# Side-chain substitutions in a minibinder against a Bacillota response regulator

A tyrosine is the only aromatic residue at this site on the target, a response regulator transcription factor from Bacillota. It shares a helix with an isoleucine and lysines, and short polar residues and an arginine lie nearby. All structures and effects on binding described here come from computation, not experiment.

Target sequence: MKNDESITFTTNERKFVNKLFYIDKIKNNSNKEILSKREKEVLQVLSQGLSNKEIAENLNISLATVKTHIIKIYSKLNVSSRVQAVEKAKKLSLL

Starting binder, 83 residues: SNFVDGMSARDIVDTLASFLSSDEENDEEGAALVMRIINSMRELGREDPRRARRMVAELRTLAASEPHPDNKRAIIDLAALGL

Structure prediction before any mutation:
Amino acid sequence: MKNDESITFTTNERKFVNKLFYIDKIKNNSNKEILSKREKEVLQVLSQGLSNKEIAENLNISLATVKTHIIKIYSKLNVSSRVQAVEKAKKLSLL
Amino acid sequence: SNFVDGMSARDIVDTLASFLSSDEENDEEGAALVMRIINSMRELGREDPRRARRMVAELRTLAASEPHPDNKRAIIDLAALGL
């Protein structure tokens, strides 16, 4: 391994980041599902009117994990509120 | 105005940590603030990509030294979502 002698260069970090960015673009262009399986589970329970804490209890995950999933859902749906997320999810047949 | 122009990477991390630790029921104001940060980073990426890349690099540096696993994950995710 040419780089196995311990040095991570800024150039290597740029290559890694660019590769991840390129993969994300391909996935978006392939018209793949927008939400992960976990994000869909959170969205389902969120649409039932449960609070973040109730979602955490329902799915047996931490409150912080719920909030992280909610931000990912909002970002992927391009919304900024729970009401908007549910409305957009219905339009996209995610519920 | 572009909210991120006035924020350091540390300010962004502190905002995420505050949001993640909040006990408020349905913390919609906190979520909206985080979403404003993400959208502003996307705008910065279009308008000043060098500065956007520096901000992402700084966020990843802060994530690498972040001791709390939930905060570390959130920083990494936010940096990716801002691209």

At the start, binder F19, V34 and M35 gather around target I71, while binder loop residues E25 and N26 lie against target S51. Each round alters the best design so far. Substitutions always refer to the binder.

## Round 1: N26D

Predicted binding after N26D moves neither up nor down from the starting design. This loop residue still touches target S51 and the N52 backbone, and its hydrogen bond to target R82 becomes a salt bridge. The added charge brings no evident benefit, and N26 stays.

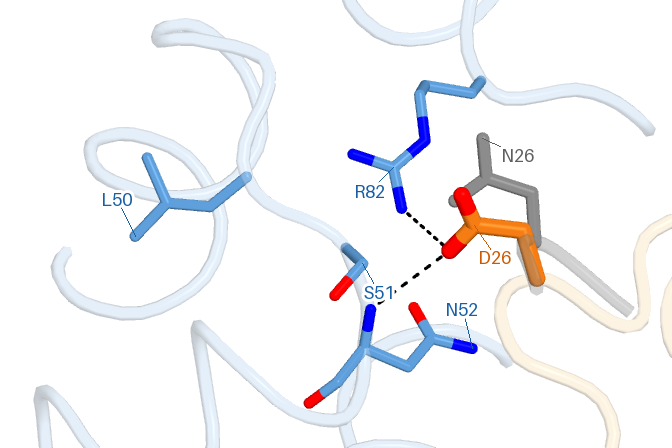
N26D near target S51, N52 and R82, with the old side chain gray, the new one orange and target residues blue. Only one of the repeated predictions is pictured each time, with dashes for its possible hydrogen bonds; a bond that most other predictions lack is treated as absent in the text.

## Round 2: F19T

The F19T variant is predicted to be a far weaker binder than the best design so far. In helix 1, threonine keeps the backbone hydrogen bond to target K67 but loses the ring's packing against target K67 and I71. That nonpolar cover probably matters, even though binder L20 now reaches the lysine.

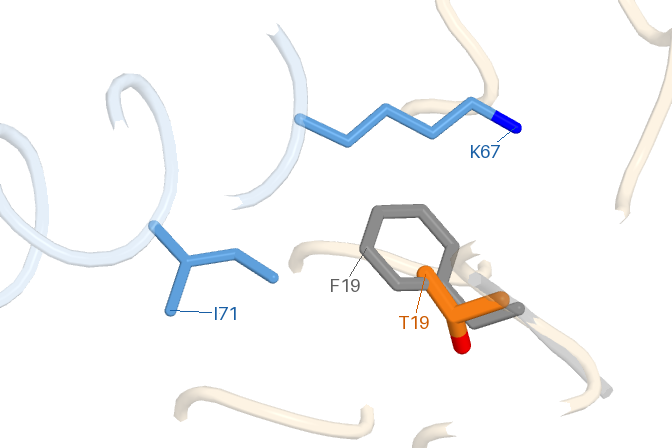
F19T beside target K67 and I71.

## Round 3: L20R and D23E

The L20R/D23E form is modelled to perform worse than the best design so far. Arginine keeps helix 1 against target A64 and adds hydrogen bonds to its backbone and to target T68, while loop residue 23 loses a faint contact with target L63. The binder shifts and its D70 leaves target A64. Neither substitution can be blamed separately.

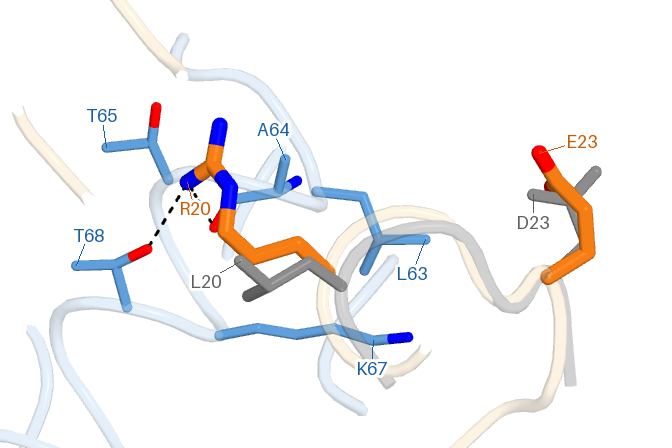
L20R and D23E with target L63, A64, K67 and T68.

## Round 4: D27I

For D27I, the computed result is a large loss of binding. The loop aspartate only grazes target N52, whereas isoleucine packs against target N52, K67 and I70. The binder shifts, however, separating its E25 from target S51, N26 from target R82 and M35 from target I71. The new packing seems to cost more valuable contacts.

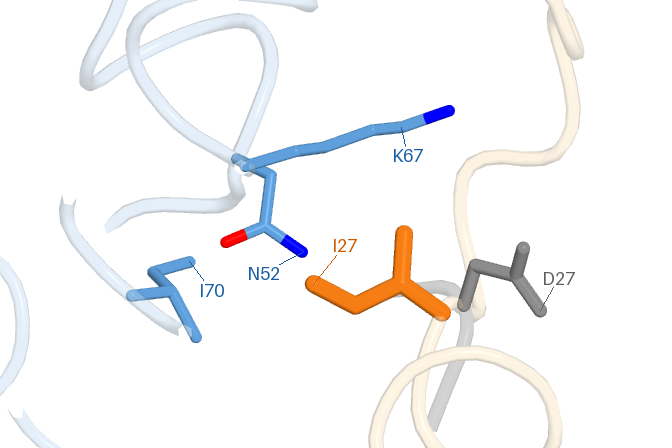
D27I among target N52, K67 and I70.

## Round 5: F19V and S21N

Modelled binding after F19V and S21N falls steeply. Valine, like threonine, retains the backbone bond to target K67 without packing on it or on target I71. Nearby in helix 1, residue 21 skims that lysine in either form. The echo of round 2 points to the missing ring, although S21N may contribute.

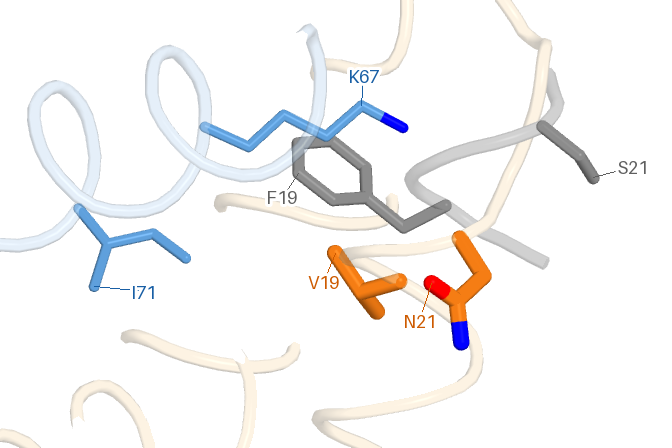
F19V and S21N near target K67 and I71.

## Round 6: A31V and M35A

The A31V/M35A variant is expected to bind far more weakly than the best design so far. No reliable pose emerges, so its contacts are unknown. In helix 2, A31 lightly touches target I71 and Y74, and M35 spans both plus target S75. Alanine plausibly cannot cover that patch, but the substitutions are not separated.

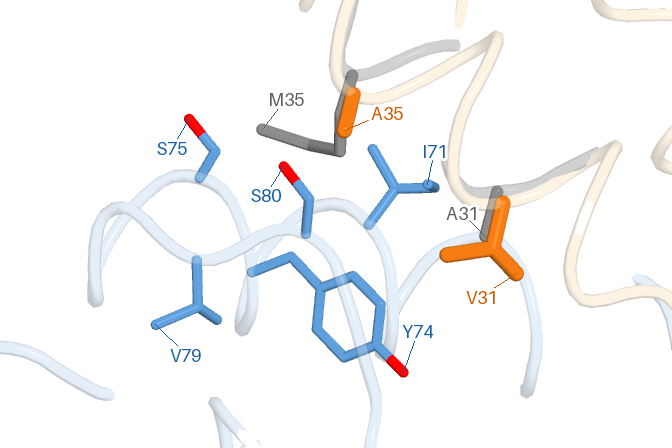
A31V and M35A laid onto the earlier design's pose, near target I71, Y74 and S75.

## Round 7: A31V and R42Q

The A31V/R42Q form performs worse in the model than the best design so far. Valine packs more fully against target I71 and Y74, but farther along helix 2, glutamine loses the arginine's hydrogen bond to target S75. The pose shifts and binder N26 releases target R82. Crowding at 31 or lost reach at 42 could be responsible.

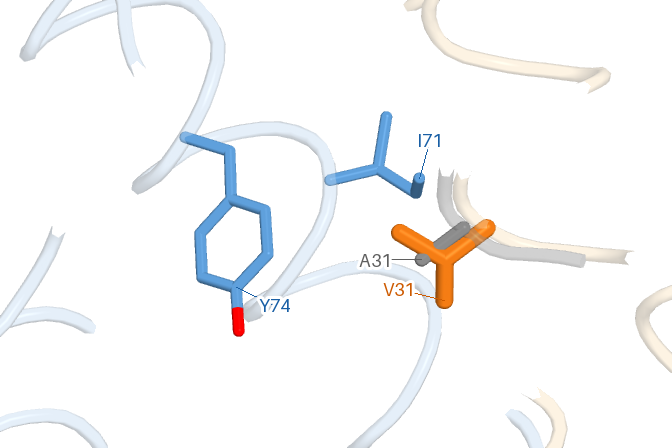
A31V against target I71 and Y74.

## Round 8: S22D

With S22D, the prediction is a loss of binding. This loop position bonds to target K67 through its backbone, and aspartate adds no salt bridge. As the binder shifts, its D70, D77 and L81 lose packing on target A64, K72 and S75, respectively. That may outweigh new contacts by binder E28 and L78.

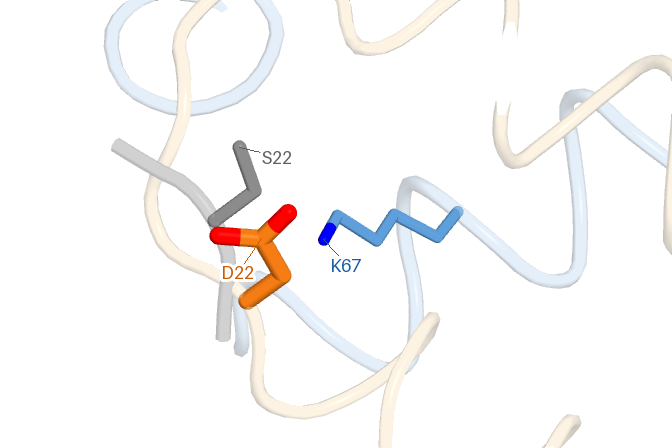
S22D beside target K67.

## Round 9: A31I and R42Y

Computed binding after A31I and R42Y moves downward. Isoleucine packs on target I71 and Y74, while tyrosine trades the hydrogen bond to target S75 for contact with target F21, in a different pose. As in round 7, a larger residue 31 accompanies the loss of R42, so their effects remain entangled.

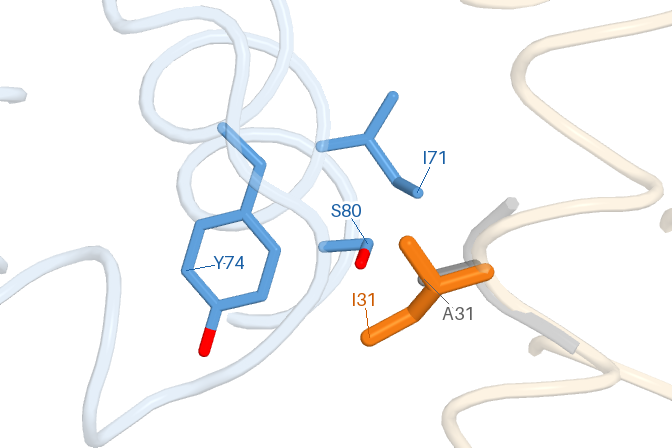
A31I near target I71, Y74 and S80, with the old binder laid onto the new pose.

## Round 10: F19R and A31D

The F19R/A31D variant is predicted to be a much weaker binder, and it has no dependable pose. Both substitutions put charge where nonpolar residues face target I71, and arginine would also approach the like-charged target K67. Either could be unfavorable.

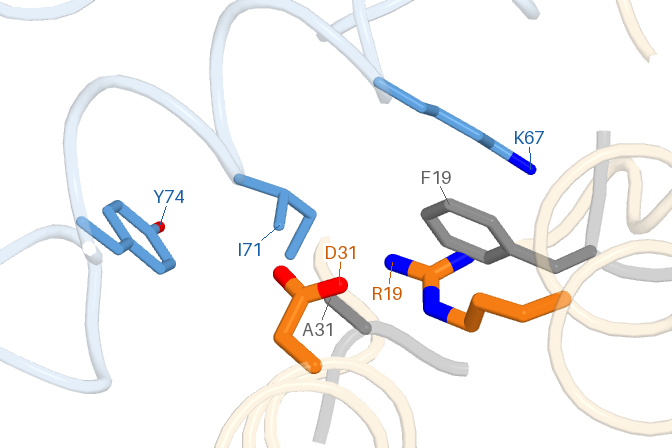
F19R and A31D with target K67, I71 and Y74.

## Round 11: E25F

The E25F form is computed to perform far worse than the best design so far. Glutamate rests against target S51, but the variant cannot be placed with confidence. A bulky ring unable to make comparable hydrogen bonds probably suits this polar stretch poorly.

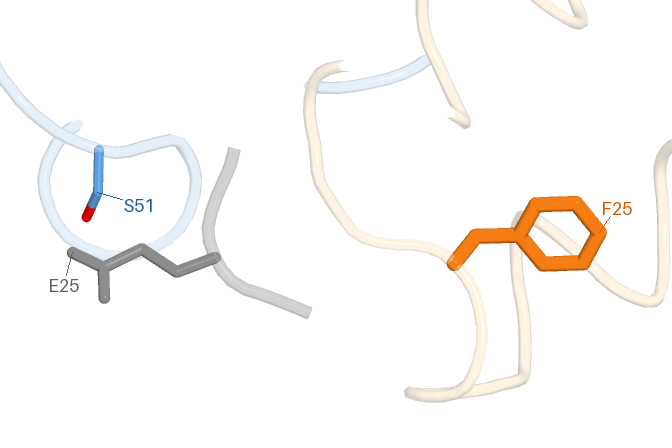
E25F laid onto the earlier design's pose, beside target S51.

## Round 12: L81F

For L81F, the predicted result is parity with the best design so far. Near the binder's C-terminus, leucine packs on target K72 and S75, whereas phenylalanine finds no lasting contact. Binder L20 also leaves target A64. These contacts appear dispensable, and the starting design remains the base.

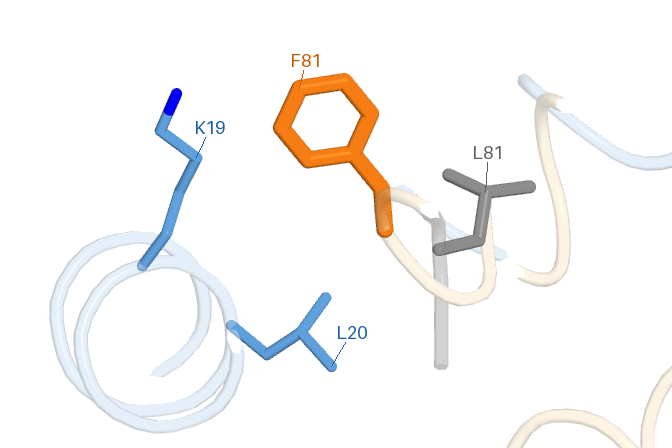
L81F near target K19 and L20, with the old binder laid onto the new pose.

## Round 13: E25D

Per the model, binding after E25D moves upward. Where glutamate merely rests on target S51, aspartate hydrogen-bonds to it and to the backbone of target N52 and K53, and packs on K53. The shorter side chain probably positions its carboxylate to accept bonds from backbone amides at the start of that helix. The pose shifts, bringing binder L20 onto target K67. E25D is carried forward.

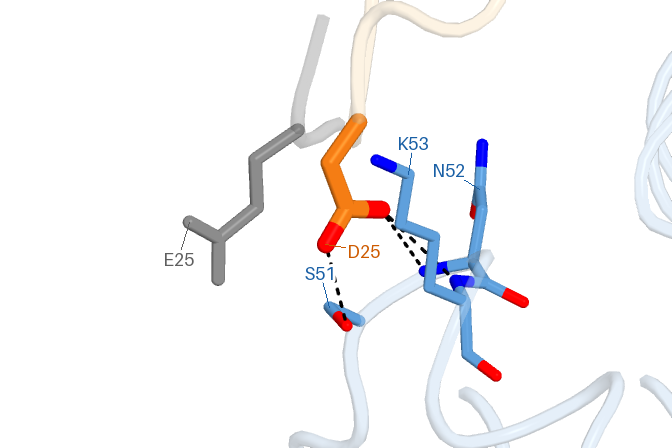
E25D with target S51, N52 and K53.

## Round 14: F19Q and L20V

The F19Q/L20V variant is expected to bind far more weakly than the best design so far, which now carries E25D. No trustworthy pose is found. Both original helix 1 side chains pack on target K67, and F19 also covers target I71. The result fits a need for the ring, though L20V is not tested alone.

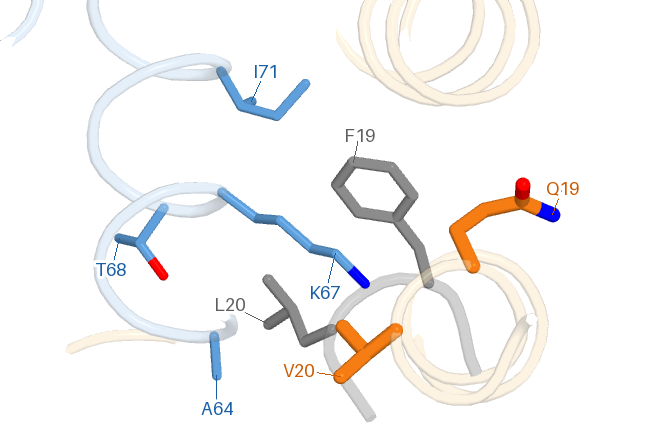
F19Q and L20V laid onto the earlier design's pose, near target A64, K67, T68 and I71.

## Round 15: D25Y and R42S

The D25Y/R42S form performs far worse in the prediction. Tyrosine touches target S51 but gives up the aspartate's hydrogen bonds, and serine no longer reaches target S75. Binder D23 also loses the backbone bond and salt bridge it makes with target K53 in the best design so far. Both losses of polar anchoring could contribute.

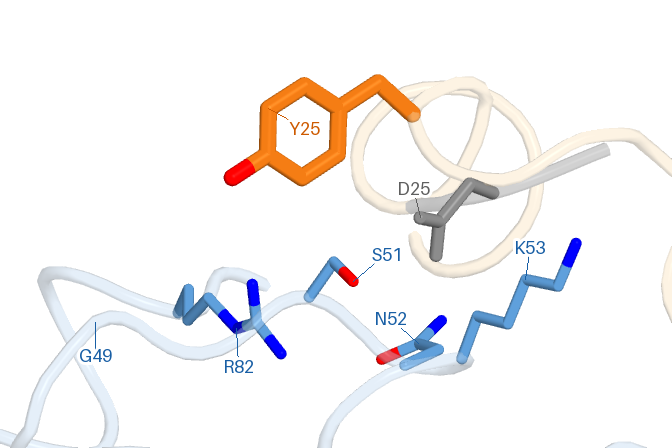
D25Y near target S51, N52, K53 and R82.

## Round 16: N71H

For N71H, computed binding is level with the best design so far. In helix 4, asparagine has no stable target contact, and histidine only brushes target A64. Binder A74 and L78 gain packing on target T68 and I71 while binder L20 leaves target K67, perhaps an even trade. The substitution is not adopted here.

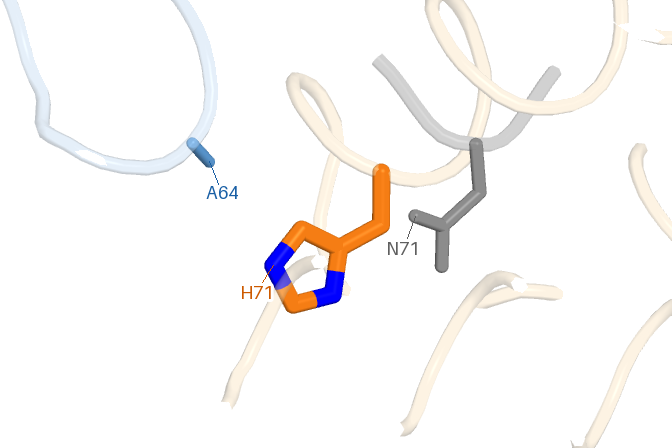
N71H beside target A64.

## Round 17: E28L

Predicted binding after E28L drops sharply. In helix 2, glutamate lies against target R82, whereas leucine makes no persistent contact, and binder L20 slips off target K67. Removing a negative charge beside the arginine is a plausible cause.

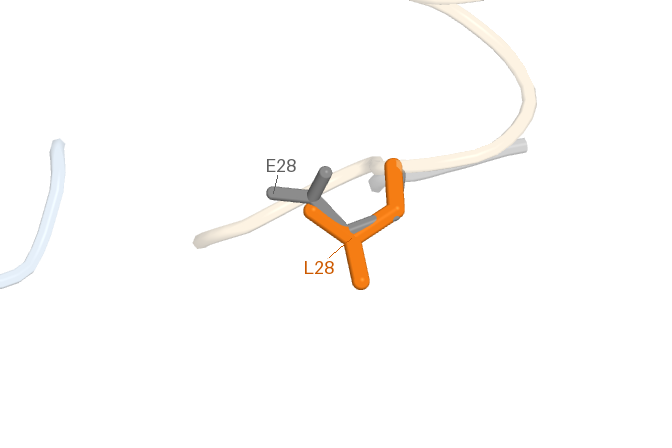
E28L with the old binder laid onto the new pose and no target residue close enough to draw.

## Round 18: D25Y and R42I

The D25Y/R42I variant is modelled as a far weaker binder, with no credible pose. It removes the side chains that hydrogen-bond to target S51, N52, K53 and S75. Every variant with a ring at position 25 fares badly, although R42I may share responsibility here.

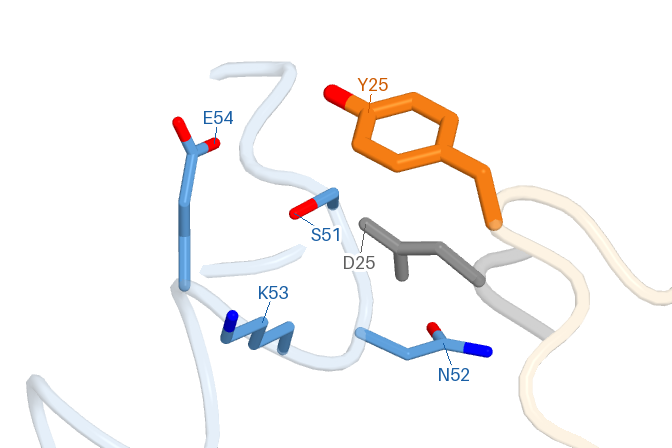
D25Y near target S51, N52, K53 and E54.

## Round 19: N71H and K72M

The N71H/K72M form is predicted to perform better than the best design so far. Unlike asparagine, histidine packs on target A64 and T65 and hydrogen-bonds to T65. Binder residue 72 has no steady target contact before or after. The shifted pose lays binder L78 on target I71, K72 and S75, while binder L20 leaves target K67 and binder D77 loses its salt bridge to target K72.

Since N71H alone is neutral, K72M appears to help indirectly, perhaps by changing how helix 4 sits. Whether it would help without histidine is untested. Both are kept.

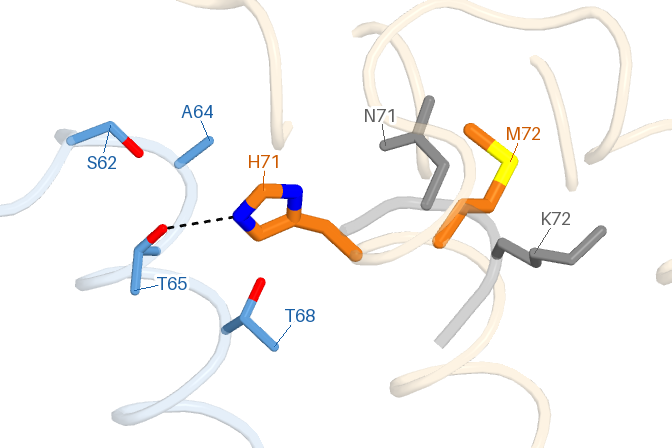
N71H and K72M near target S62, A64, T65 and T68.

## The resulting design and what the target favors

The best design overall carries E25D, N71H and K72M. Its modelled interface is confident, and its predicted binding is far better than that of the start.

Final sequence: SNFVDGMSARDIVDTLASFLSSDEDNDEEGAALVMRIINSMRELGREDPRRARRMVAELRTLAASEPHPDHMRAIIDLAALGL

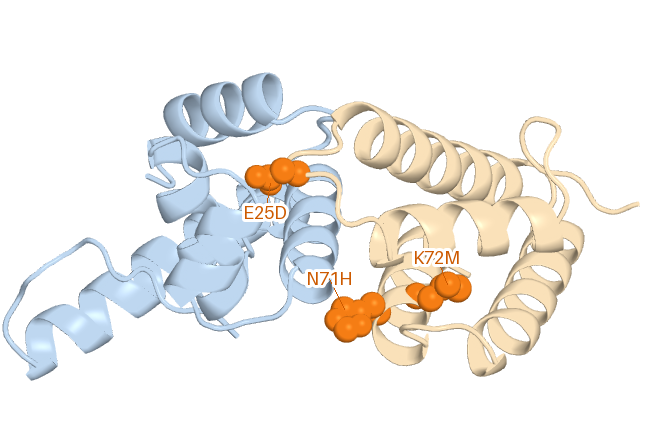
The final complex, with the target pale blue, the binder pale orange and side chains that differ from the start as orange spheres.

The predictions favor a nonpolar center around target I71, with a phenylalanine at binder position 19 that also covers target K67. Binder V34, M35 and L78 complete this patch, though their individual contributions are not isolated.

Around it, they favor well-placed polar groups: a short carboxylate at binder 25 for target S51, N52 and K53, and glutamate at 28, which finally bonds to target Y74 and the R82 backbone. Binder D23 pairs with target K53, and position 26 accepts asparagine or aspartate opposite target R82. Histidine at 71, accompanied by methionine at 72, extends the interface to target A64 and T65.

The predictions disfavor small or polar replacements for binder F19, rings at 25, aspartate at 22, isoleucine at 27 and leucine at 28. Keeping binder A31 small and R42 within reach of target S75 is the cautious choice, although both are altered only in pairs. Added packing or charge offers little in these models when it displaces established contacts.